Nanobody variants against an HxlR-type helix-turn-helix protein

The nanobody covered a mostly helical surface of an HTH hxlR-type domain-containing protein from Actinomycetes, where hydrophobic patches lay among charged and polar side chains. All structures and binding effects described here were computed, and none was measured.

Target: MAGACPSRAVLEHVTSKWGSLTLTALSSEPARFGELRRTIGGISEKMLSQTLKSLESDGLVDRRVQSTTPLHVDYALTPSGQTVAQAVRTLVLAVYDVMPEVLKVADSA

Starting nanobody: QVQLVESGGGSVQAGGSLRLSCAASGQIFPNYIFGWFRQAPGKEREGVAALVPREGKTYYADSVKGRFTVSLDNAKNTVYLQMNSLKPEDTALYYCAAGLPLAFLLAGGGDDLYWGQGTQVTVSA

Co-folded model of the target and the binder:
Amino acid sequence: MAGACPSRAVLEHVTSKWGSLTLTALSSEPARFGELRRTIGGISEKMLSQTLKSLESDGLVDRRVQSTTPLHVDYALTPSGQTVAQAVRTLVLAVYDVMPEVLKVADSA
Amino acid sequence: QVQLVESGGGSVQAGGSLRLSCAASGQIFPNYIFGWFRQAPGKEREGVAALVPREGKTYYADSVKGRFTVSLDNAKNTVYLQMNSLKPEDTALYYCAAGLPLAFLLAGGGDDLYWGQGTQVTVSA
């Protein structure tokens, strides 16, 4: 059954380029939309908006209205979002850690 | 916006030392990695060293291990590259870069990272 597994859909969202970058950008502190765009770099407003909506729908990001006069909205990871964001960051750093051995194997082939 | 300005380049004889600086200004994010890259004429840009402040990790290319040291001064928002025992093959334009860890893995064209303009290092035999 293609696309029917909820956990596969979430996995695809959080391992995508923009999903991974958004989660890890939020892992230390909440951020406003513009701050996120600057932190991630290279992401369009449309793509960031779509990514945030996807992660919010997954229960990993909260859109928080902090005040309405003036309007202040930020985005924060939920507890589940923190768990996933840390795992994604750890995975990326693990790739860095193992690259010398990976390159050594490639040279031997 | 993050802006990076390198300094400290110059000419030195083989065996000598230089210390490069990368002054970061603008909004600095605690999740960033800082990296040093270099490009010799006619060659592709290559990674030299990286500093991961949040995890306290550093990474070095095999060609510079034991000779180069990367460090961060949080108070000055400045990343340093101490280069010792310099060799003629270290001659290159040196750049610093900043961004999220995944952006460093995905950086094909540089749009995902903030880059400095570079500082020249020349090592004569």

Numbering runs sequentially along each chain, without an antibody scheme. At the start, the binder's CDR1 met target Thr24, Ser27, Ser28 and Thr39, its CDR2 reached Arg89, Leu93 and Asp97, and its CDR3 stretched from Lys17 and Leu21 to Tyr96. Each variant was compared with the reference, the best design so far. All substitutions are in the binder.

The first variant combined Glu55→Gly in CDR2 with Leu105→Val in CDR3. Glu55 had packed against target Arg89 and Leu93, forming a salt bridge with the arginine. Leu105 had rested on target Val92, Val95 and Tyr96, with a backbone hydrogen bond to the tyrosine. The variant was far inferior by the score and was dropped. It yielded no reliable pose, so the loss of charge and the shorter hydrophobic reach remained only possible causes.

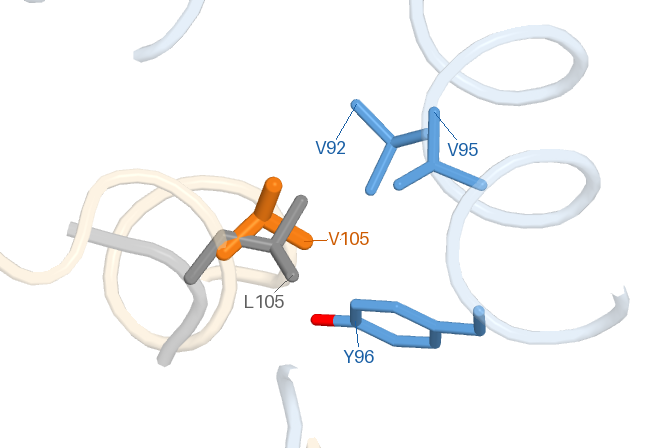
Leu105→Val near target Val92, Val95 and Tyr96, with the old side chain gray, the new one orange and target residues blue. Only one of the repeated predictions is pictured each time, with dashes for its possible hydrogen bonds; the text goes by what most predictions agree on, which may be fewer bonds.

Phe29→Ser in CDR1 changed a ring lying on target Thr39, and Leu105→Phe changed the same leucine on the Val92–Tyr96 patch. The pair was predicted to strengthen binding and became the reference. Ser29 only grazed Thr39, Phe105 packed against Val92 and Tyr96, and binder Gln27 gained hydrogen bonds to target Arg38 and the Glu35 backbone. An aromatic ring may have suited the patch, or the smaller serine may have let CDR1 settle.

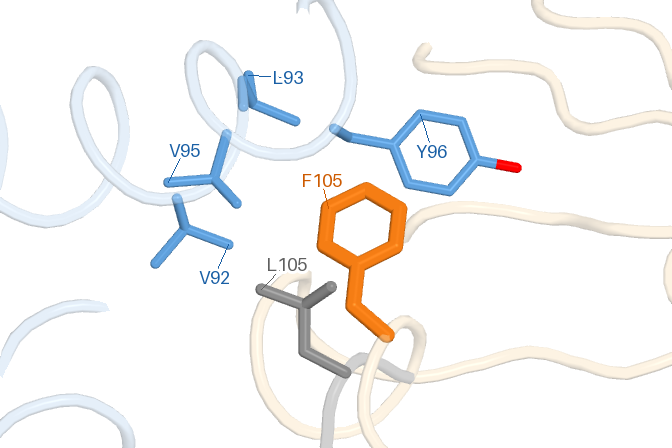
Leu105→Phe beside target Val92, Leu93, Val95 and Tyr96.

Glu55→Asp shortened the acid touching target Arg89 and Leu93, while Phe105→Leu replaced the ring on Val92 and Tyr96. This variant was inferior by the score and was set aside. Asp55 kept the salt bridge without the packing, and Leu105 reached Val95 again. The pose shifted, and binder Asn31 lost its backbone hydrogen bond to Arg89. Preserving the charge was apparently not enough, though either substitution could have been responsible.

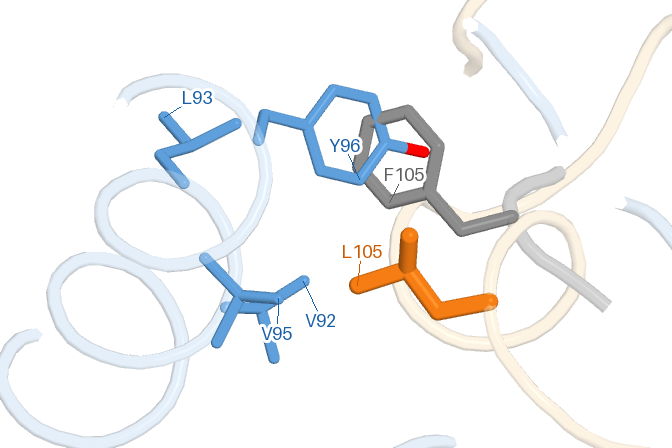
Phe105→Leu against target Val92, Val95 and Tyr96.

In CDR3, Ala103→Ser altered a residue just brushing target Leu21, and Asp112→Asn neutralized one salt-bridged to Lys17. Together they were superior by the score, and both were carried forward. Ser103 remained marginal, but Asn112 hydrogen-bonded to target Lys17 and the Gly41 backbone and packed against Trp18. An amide can both donate and accept hydrogen bonds and is easier to bury than an acid, which may have suited this mixed surface.

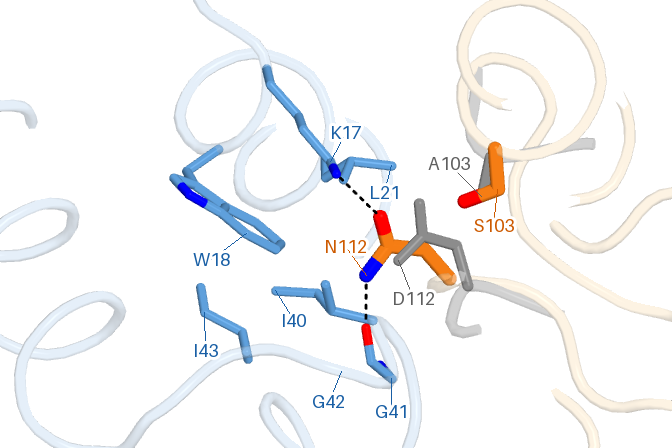
Asp112→Asn and Ala103→Ser near target Lys17, Trp18, Leu21 and Gly41.

Glu55→Pro was paired with Tyr59→Ile, both in CDR2. The glutamate had engaged target Arg89 and Leu93, and the tyrosine had packed against Tyr96 and Asp97, hydrogen-bonding to the latter. The changes were predicted to weaken binding and were not kept. Pro55 made no lasting contact, Ile59 retained only Tyr96, and binder Arg54 lost its hydrogen bonds to target Ser27 and Gln86. Proline may have bent the loop as well as removing a salt bridge.

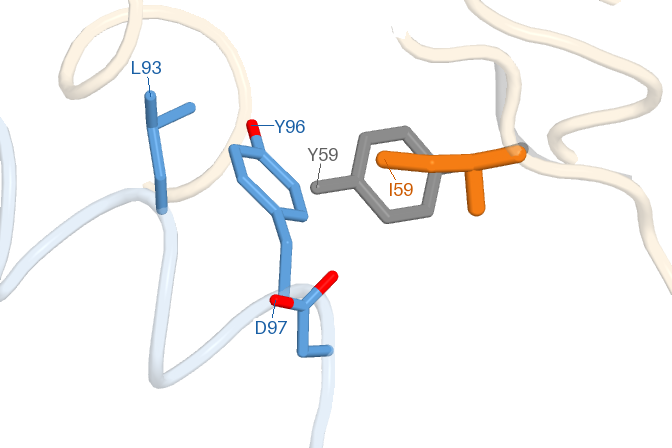
Tyr59→Ile near target Leu93, Tyr96 and Asp97.

Tyr32→Pro in CDR1 came with Phe105→Leu. Tyr32 had lain against target Thr39 and hydrogen-bonded to its backbone, while Phe105 had covered Val92, Leu93 and Tyr96. By the score the result was far inferior, and the reference stood. Leu105 still packed against Val92, Val95 and Tyr96, but Pro32 had no steady partner. Binder Asn31 lost hydrogen bonds to target Thr24, Ala25 and Ser27, suggesting that the disturbance spread along CDR1.

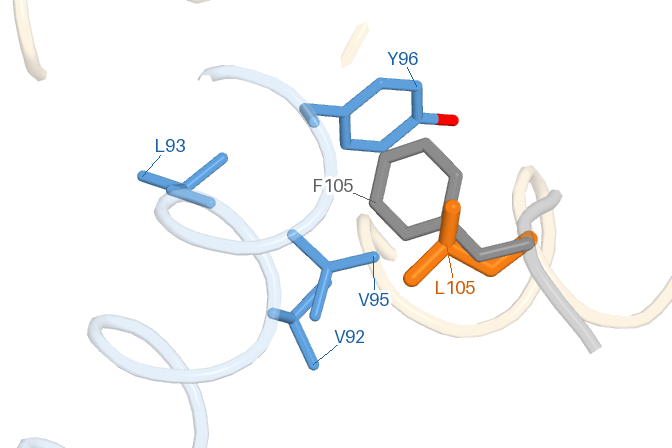
Phe105→Leu among target Val92, Leu93, Val95 and Tyr96.

Tyr32→Thr, again with Phe105→Leu, changed the same residues on target Thr39 and the Val92–Tyr96 patch. It was predicted to weaken binding greatly and was discarded. Leu105 packed as before, and Thr32 made no sustained contact despite its hydroxyl. Since threonine fared as poorly as proline, tyrosine's reach probably mattered, although the shared leucine may have contributed.

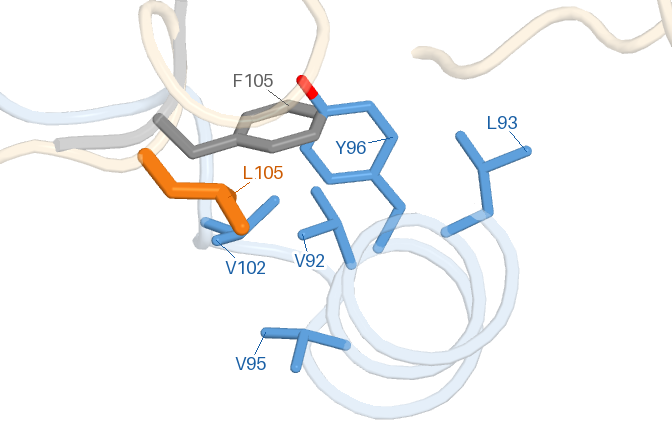
Phe105→Leu with target Val92, Leu93, Val95, Tyr96 and Val102.

Tyr59→Asn changed the ring against target Tyr96 and Asp97, and Pro101→Gly changed a CDR3 residue resting on Arg89 and Val92. The variant was superior by the score and took over as the reference. Asn59 scarcely reached Asp97 and Gly101 had no steady contact. Elsewhere, binder Asn31 gained packing on target Thr24, binder Asp111 a salt bridge with Lys17, and binder Asn112 packing on Leu21. Glycine's flexibility may have let CDR3 seat differently.

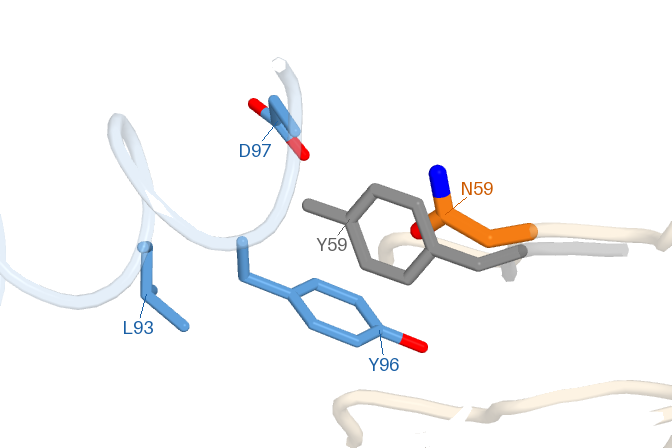
Tyr59→Asn beside target Leu93, Tyr96 and Asp97.

Arg54→Ala in CDR2 accompanied Leu106→Ala in CDR3. Arg54 had hydrogen-bonded to target Ser27 and Gln86 and packed against Arg89 despite their like charges, whereas Leu106 had only skimmed target Pro100. Predicted binding weakened sharply, and neither was kept. Ala54 barely reached Arg89, Ala106 had no stable contact, and binder Asn31 lost its hydrogen bond to target Ser28. The arginine, with more to lose, seemed the likelier cause.

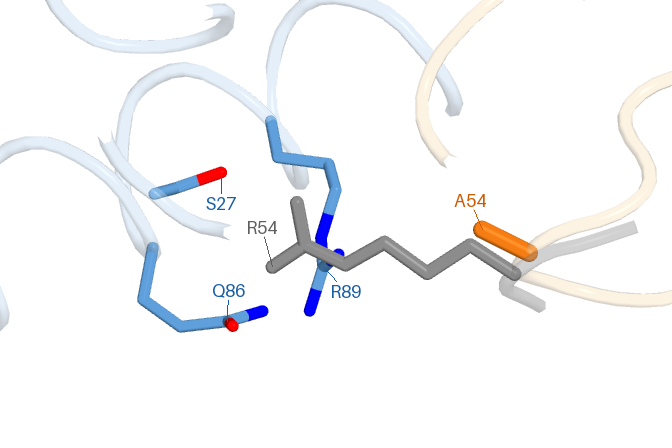
Arg54→Ala near target Ser27, Gln86 and Arg89.

Asn59→Tyr, at a residue grazing target Asp97, was combined with the same Leu106→Ala beside target Pro100. The variant was about level by the score, so the reference stayed. Tyr59 recovered its packing on Tyr96 and Asp97 and its hydrogen bond, while Ala106 again had no partner. Unless the effects cancelled, neither position mattered much, which pointed further to Arg54 in the preceding variant.

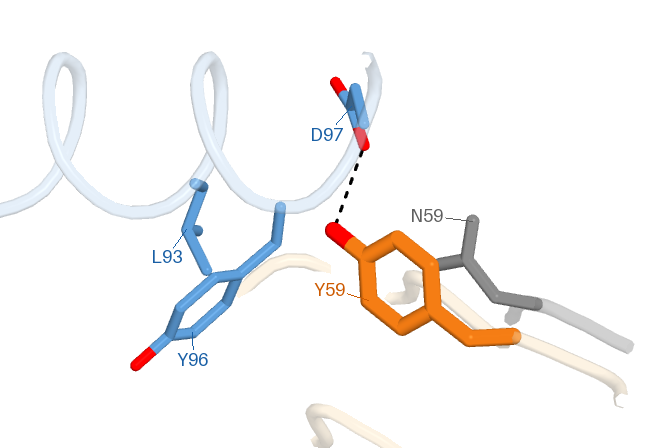
Asn59→Tyr beside target Leu93, Tyr96 and Asp97.

Leu102→Phe and Phe104→Tyr altered CDR3, where the leucine had no steady contact and the phenylalanine lay on target Met99. Predicted binding was essentially unchanged, and the pair was not adopted. Phe102 packed on Val92 and made a backbone hydrogen bond to Tyr96, which Tyr104 also touched. Binder Gln27 meanwhile lost its hydrogen bonds to target Glu35, Arg38 and Thr39, possibly offsetting the gains.

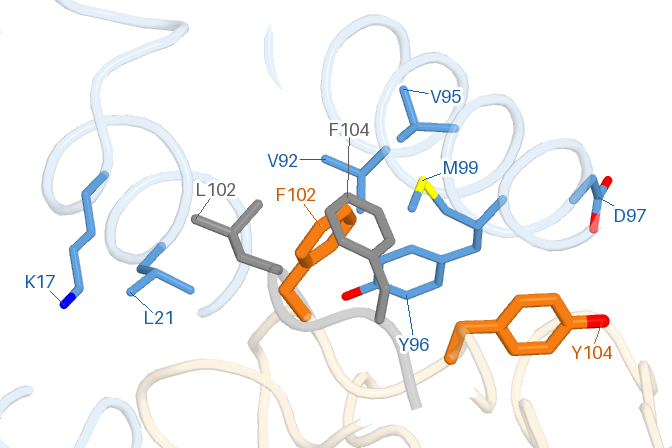
Leu102→Phe and Phe104→Tyr near target Val92, Tyr96 and Met99.

Gly101→Pro and Asn112→Asp restored starting residues. Gly101 had lacked steady contacts, while Asn112 had hydrogen-bonded to target Lys17 and Gly41 and packed on Trp18 and Leu21. The reversal was far inferior by the score and was rejected. The pose moved, Pro101 met Leu93, and Asp112 held only a salt bridge with Lys17, while binder Asp111 lost its own. This was consistent with a preference for a flexible loop and a neutral residue 112, without separating the two.

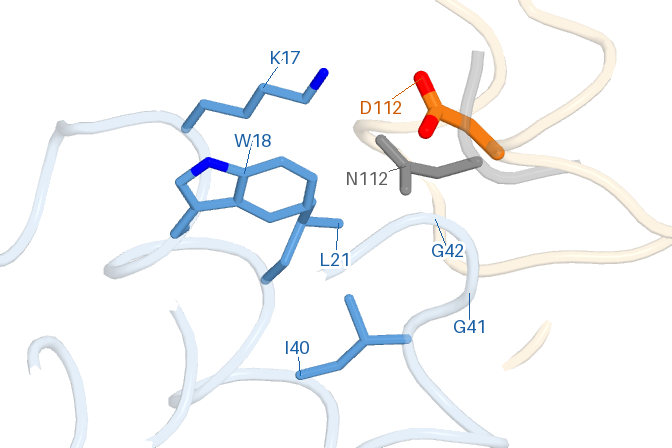
Asn112→Asp near target Lys17, Trp18, Leu21 and Gly41.

Ser29→Arg enlarged a residue lightly touching target Thr39, and Phe105→Val shrank one packed on Tyr96. The combination was predicted to weaken binding severely and went no further. No dependable pose emerged from which to read contacts. Arginine may have been a poor fit beside Thr39, or the short, branched valine may have left the hydrophobic patch uncovered.

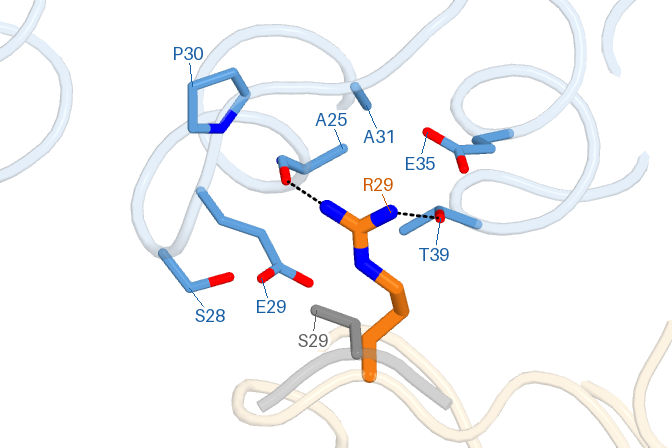
Ser29→Arg near target Ser28, Glu35 and Thr39.

Arg54→Tyr replaced the side chain linking target Ser27, Gln86 and Arg89, and Phe104→Leu replaced the ring on Met99. This variant proved far inferior by the score and was dropped. Tyr54 packed on Arg89 and Leu93 without the arginine's hydrogen bonds, Leu104 found no lasting contact, and binder Glu55 lost its salt bridge. Bulk apparently could not stand in for the polar network.

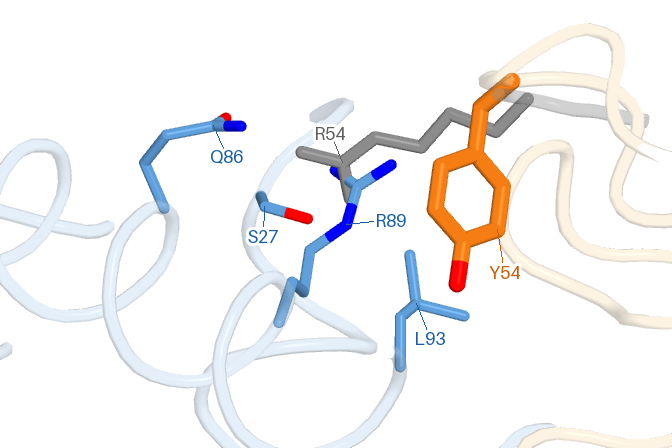
Arg54→Tyr among target Ser27, Gln86, Arg89 and Leu93.

Arg54→Lys and Lys57→Arg exchanged basic residues in CDR2, the former hydrogen-bonded to target Ser27 and Gln86 and the latter salt-bridged to Asp97. The swap was predicted to weaken binding, leaving the reference in place. Arg57 kept the bridge and added packing on Leu93, but Lys54 only brushed Ser27 and Arg89. Position 54 probably needed arginine's broad hydrogen-bonding group as well as any benefit from its charge.

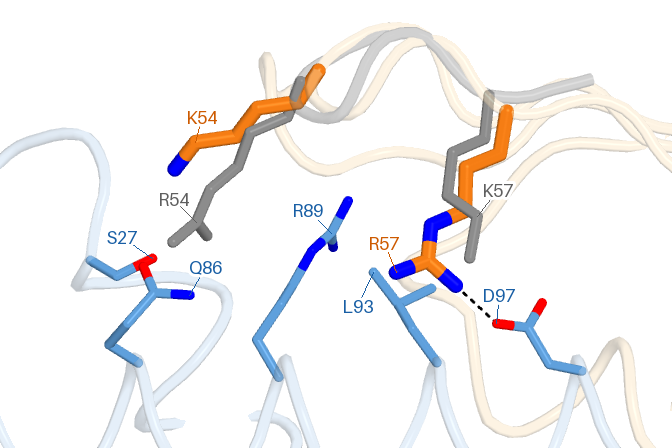
Arg54→Lys and Lys57→Arg near target Ser27, Gln86, Arg89 and Asp97.

Ser29→Arg, at the glancing contact with target Thr39, was then joined to Arg54→Val, at the link to Ser27, Gln86 and Arg89. The score placed this variant far below the reference, and it was discarded. Its pose was too uncertain to interpret. Valine could not supply the arginine's hydrogen bonds, but Arg29 had also appeared in another large loss, so either might have been the cause.

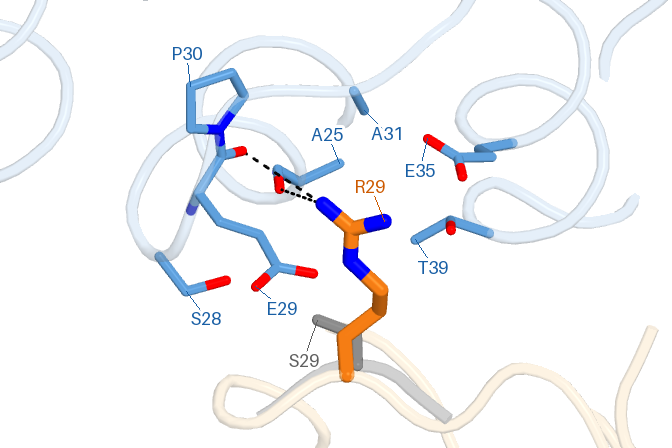
Ser29→Arg with target Ala25, Ser28, Glu35 and Thr39.

Phe104→Met changed the CDR3 ring on target Met99, and Gly110→Asp changed a residue without steady contacts. The pair was predicted to strengthen binding and became the reference. Met104 had no persistent partner and Asp110 barely met target Lys17. Binder Leu102 gained a backbone hydrogen bond to target Tyr96 and binder Phe105 reached target Leu103, while binder Asn112 lost its hydrogen bonds to Lys17 and Gly41. Added negative charge near Lys17 may have helped, but the contacts did not clearly explain the gain.

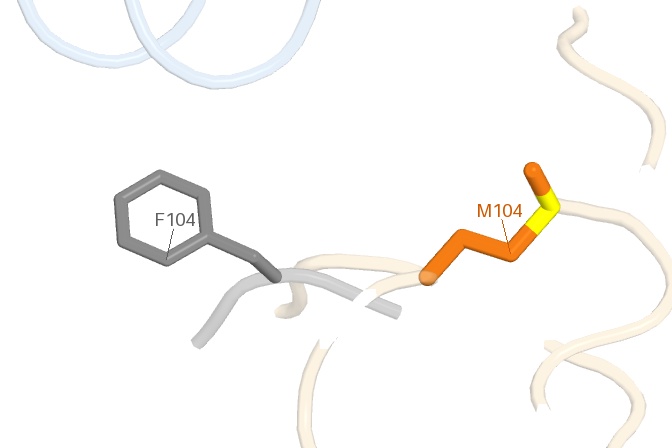
Phe104→Met, with the old binder laid onto the new pose and no target residue close enough to draw.

Leu100→Tyr and Gly101→Arg enlarged adjacent CDR3 residues. Leu100 had nestled among target Leu21, Thr24, Ala25, Thr39 and Ile40, and Gly101 had lightly touched Leu21 and Tyr96. The variant was far inferior by the score and was not retained. No credible pose was obtained, plausibly because the larger side chains overfilled a snug site.

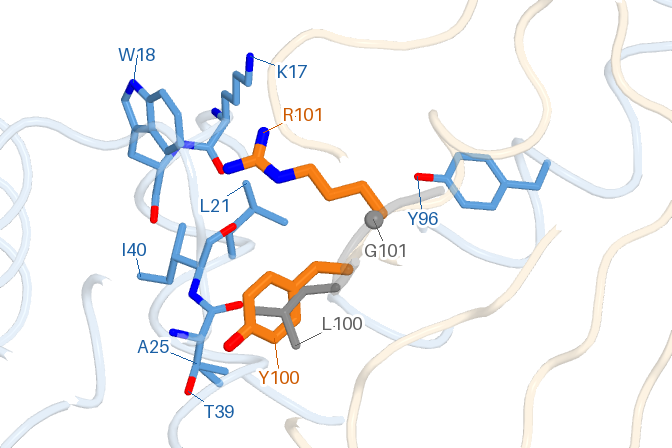
Leu100→Tyr and Gly101→Arg laid onto the earlier design's pose, near target Leu21, Ala25, Thr39, Ile40 and Tyr96.

Tyr32→Pro was combined with Tyr114→Pro in CDR3. Tyr32 had packed on target Thr39 and hydrogen-bonded to its backbone, while Tyr114 had bonded to the Arg38 backbone and packed on Gly41. The substitutions were predicted to weaken binding greatly and were rejected. The pose could not be placed with confidence. Proline lacks tyrosine's reach and hydroxyl, so both holds on this stretch of the target were probably lost.

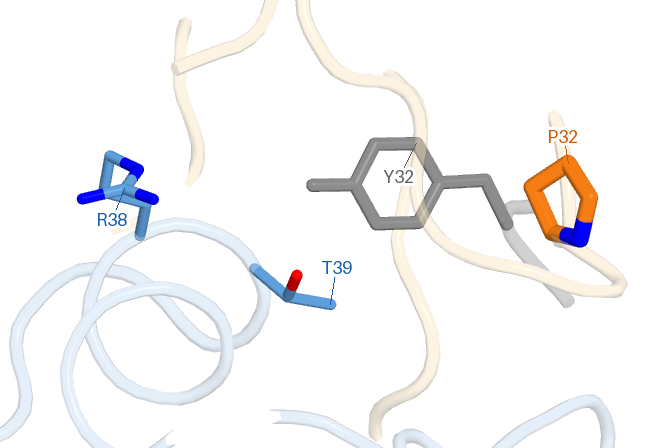
Tyr32→Pro near target Arg38 and Thr39.

The best design overall carried Phe29→Ser, Tyr59→Asn, Pro101→Gly, Ala103→Ser, Phe104→Met, Leu105→Phe, Gly110→Asp and Asp112→Asn. It was far superior to the start by the score, with a confidently predicted interface.

Final nanobody: QVQLVESGGGSVQAGGSLRLSCAASGQISPNYIFGWFRQAPGKEREGVAALVPREGKTNYADSVKGRFTVSLDNAKNTVYLQMNSLKPEDTALYYCAAGLGLSMFLAGGDDNLYWGQGTQVTVSA

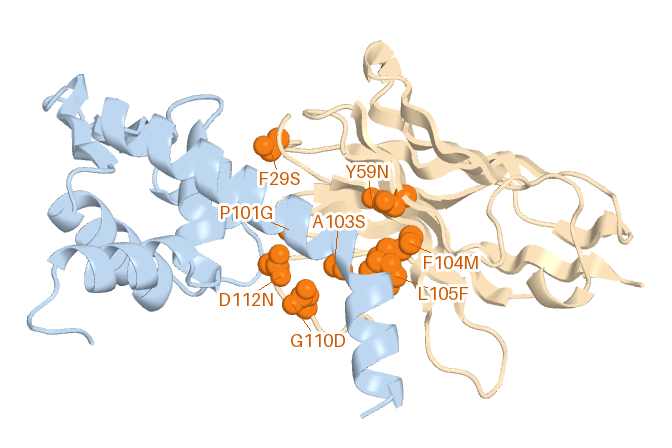
The final complex, with the target pale blue, the binder pale orange and side chains that differ from the start as orange spheres.

Substitutions always came in pairs, so preferences at single positions remained inferences. At the polar sites, the predictions favored binder Arg54 spanning target Ser27 and Gln86, with Glu55 long enough both to pair with Arg89 and to pack on Leu93. They favored tyrosine at binder position 32, and probably 114, to reach the backbone of target Thr39 and Arg38. Binder Gln27 and Asn31 supplied further hydrogen bonds, and Lys57 paired with target Asp97, though the need for these was not tested alone.

In CDR3, the predictions favored a leucine-sized residue at 100 between target Leu21 and Ile40, glycine at 101, and phenylalanine at 105, which ended against target Met99, Pro100 and Leu103. Near target Lys17 they favored an acid at binder position 111 and a neutral asparagine at 112 that could pack on Trp18 and Leu21. Binder positions 59 and 106 appeared more tolerant. They disfavored variants that replaced Arg54, Glu55 or Tyr32, enlarged residues 100 and 101, or placed arginine at 29 or leucine or valine at 105.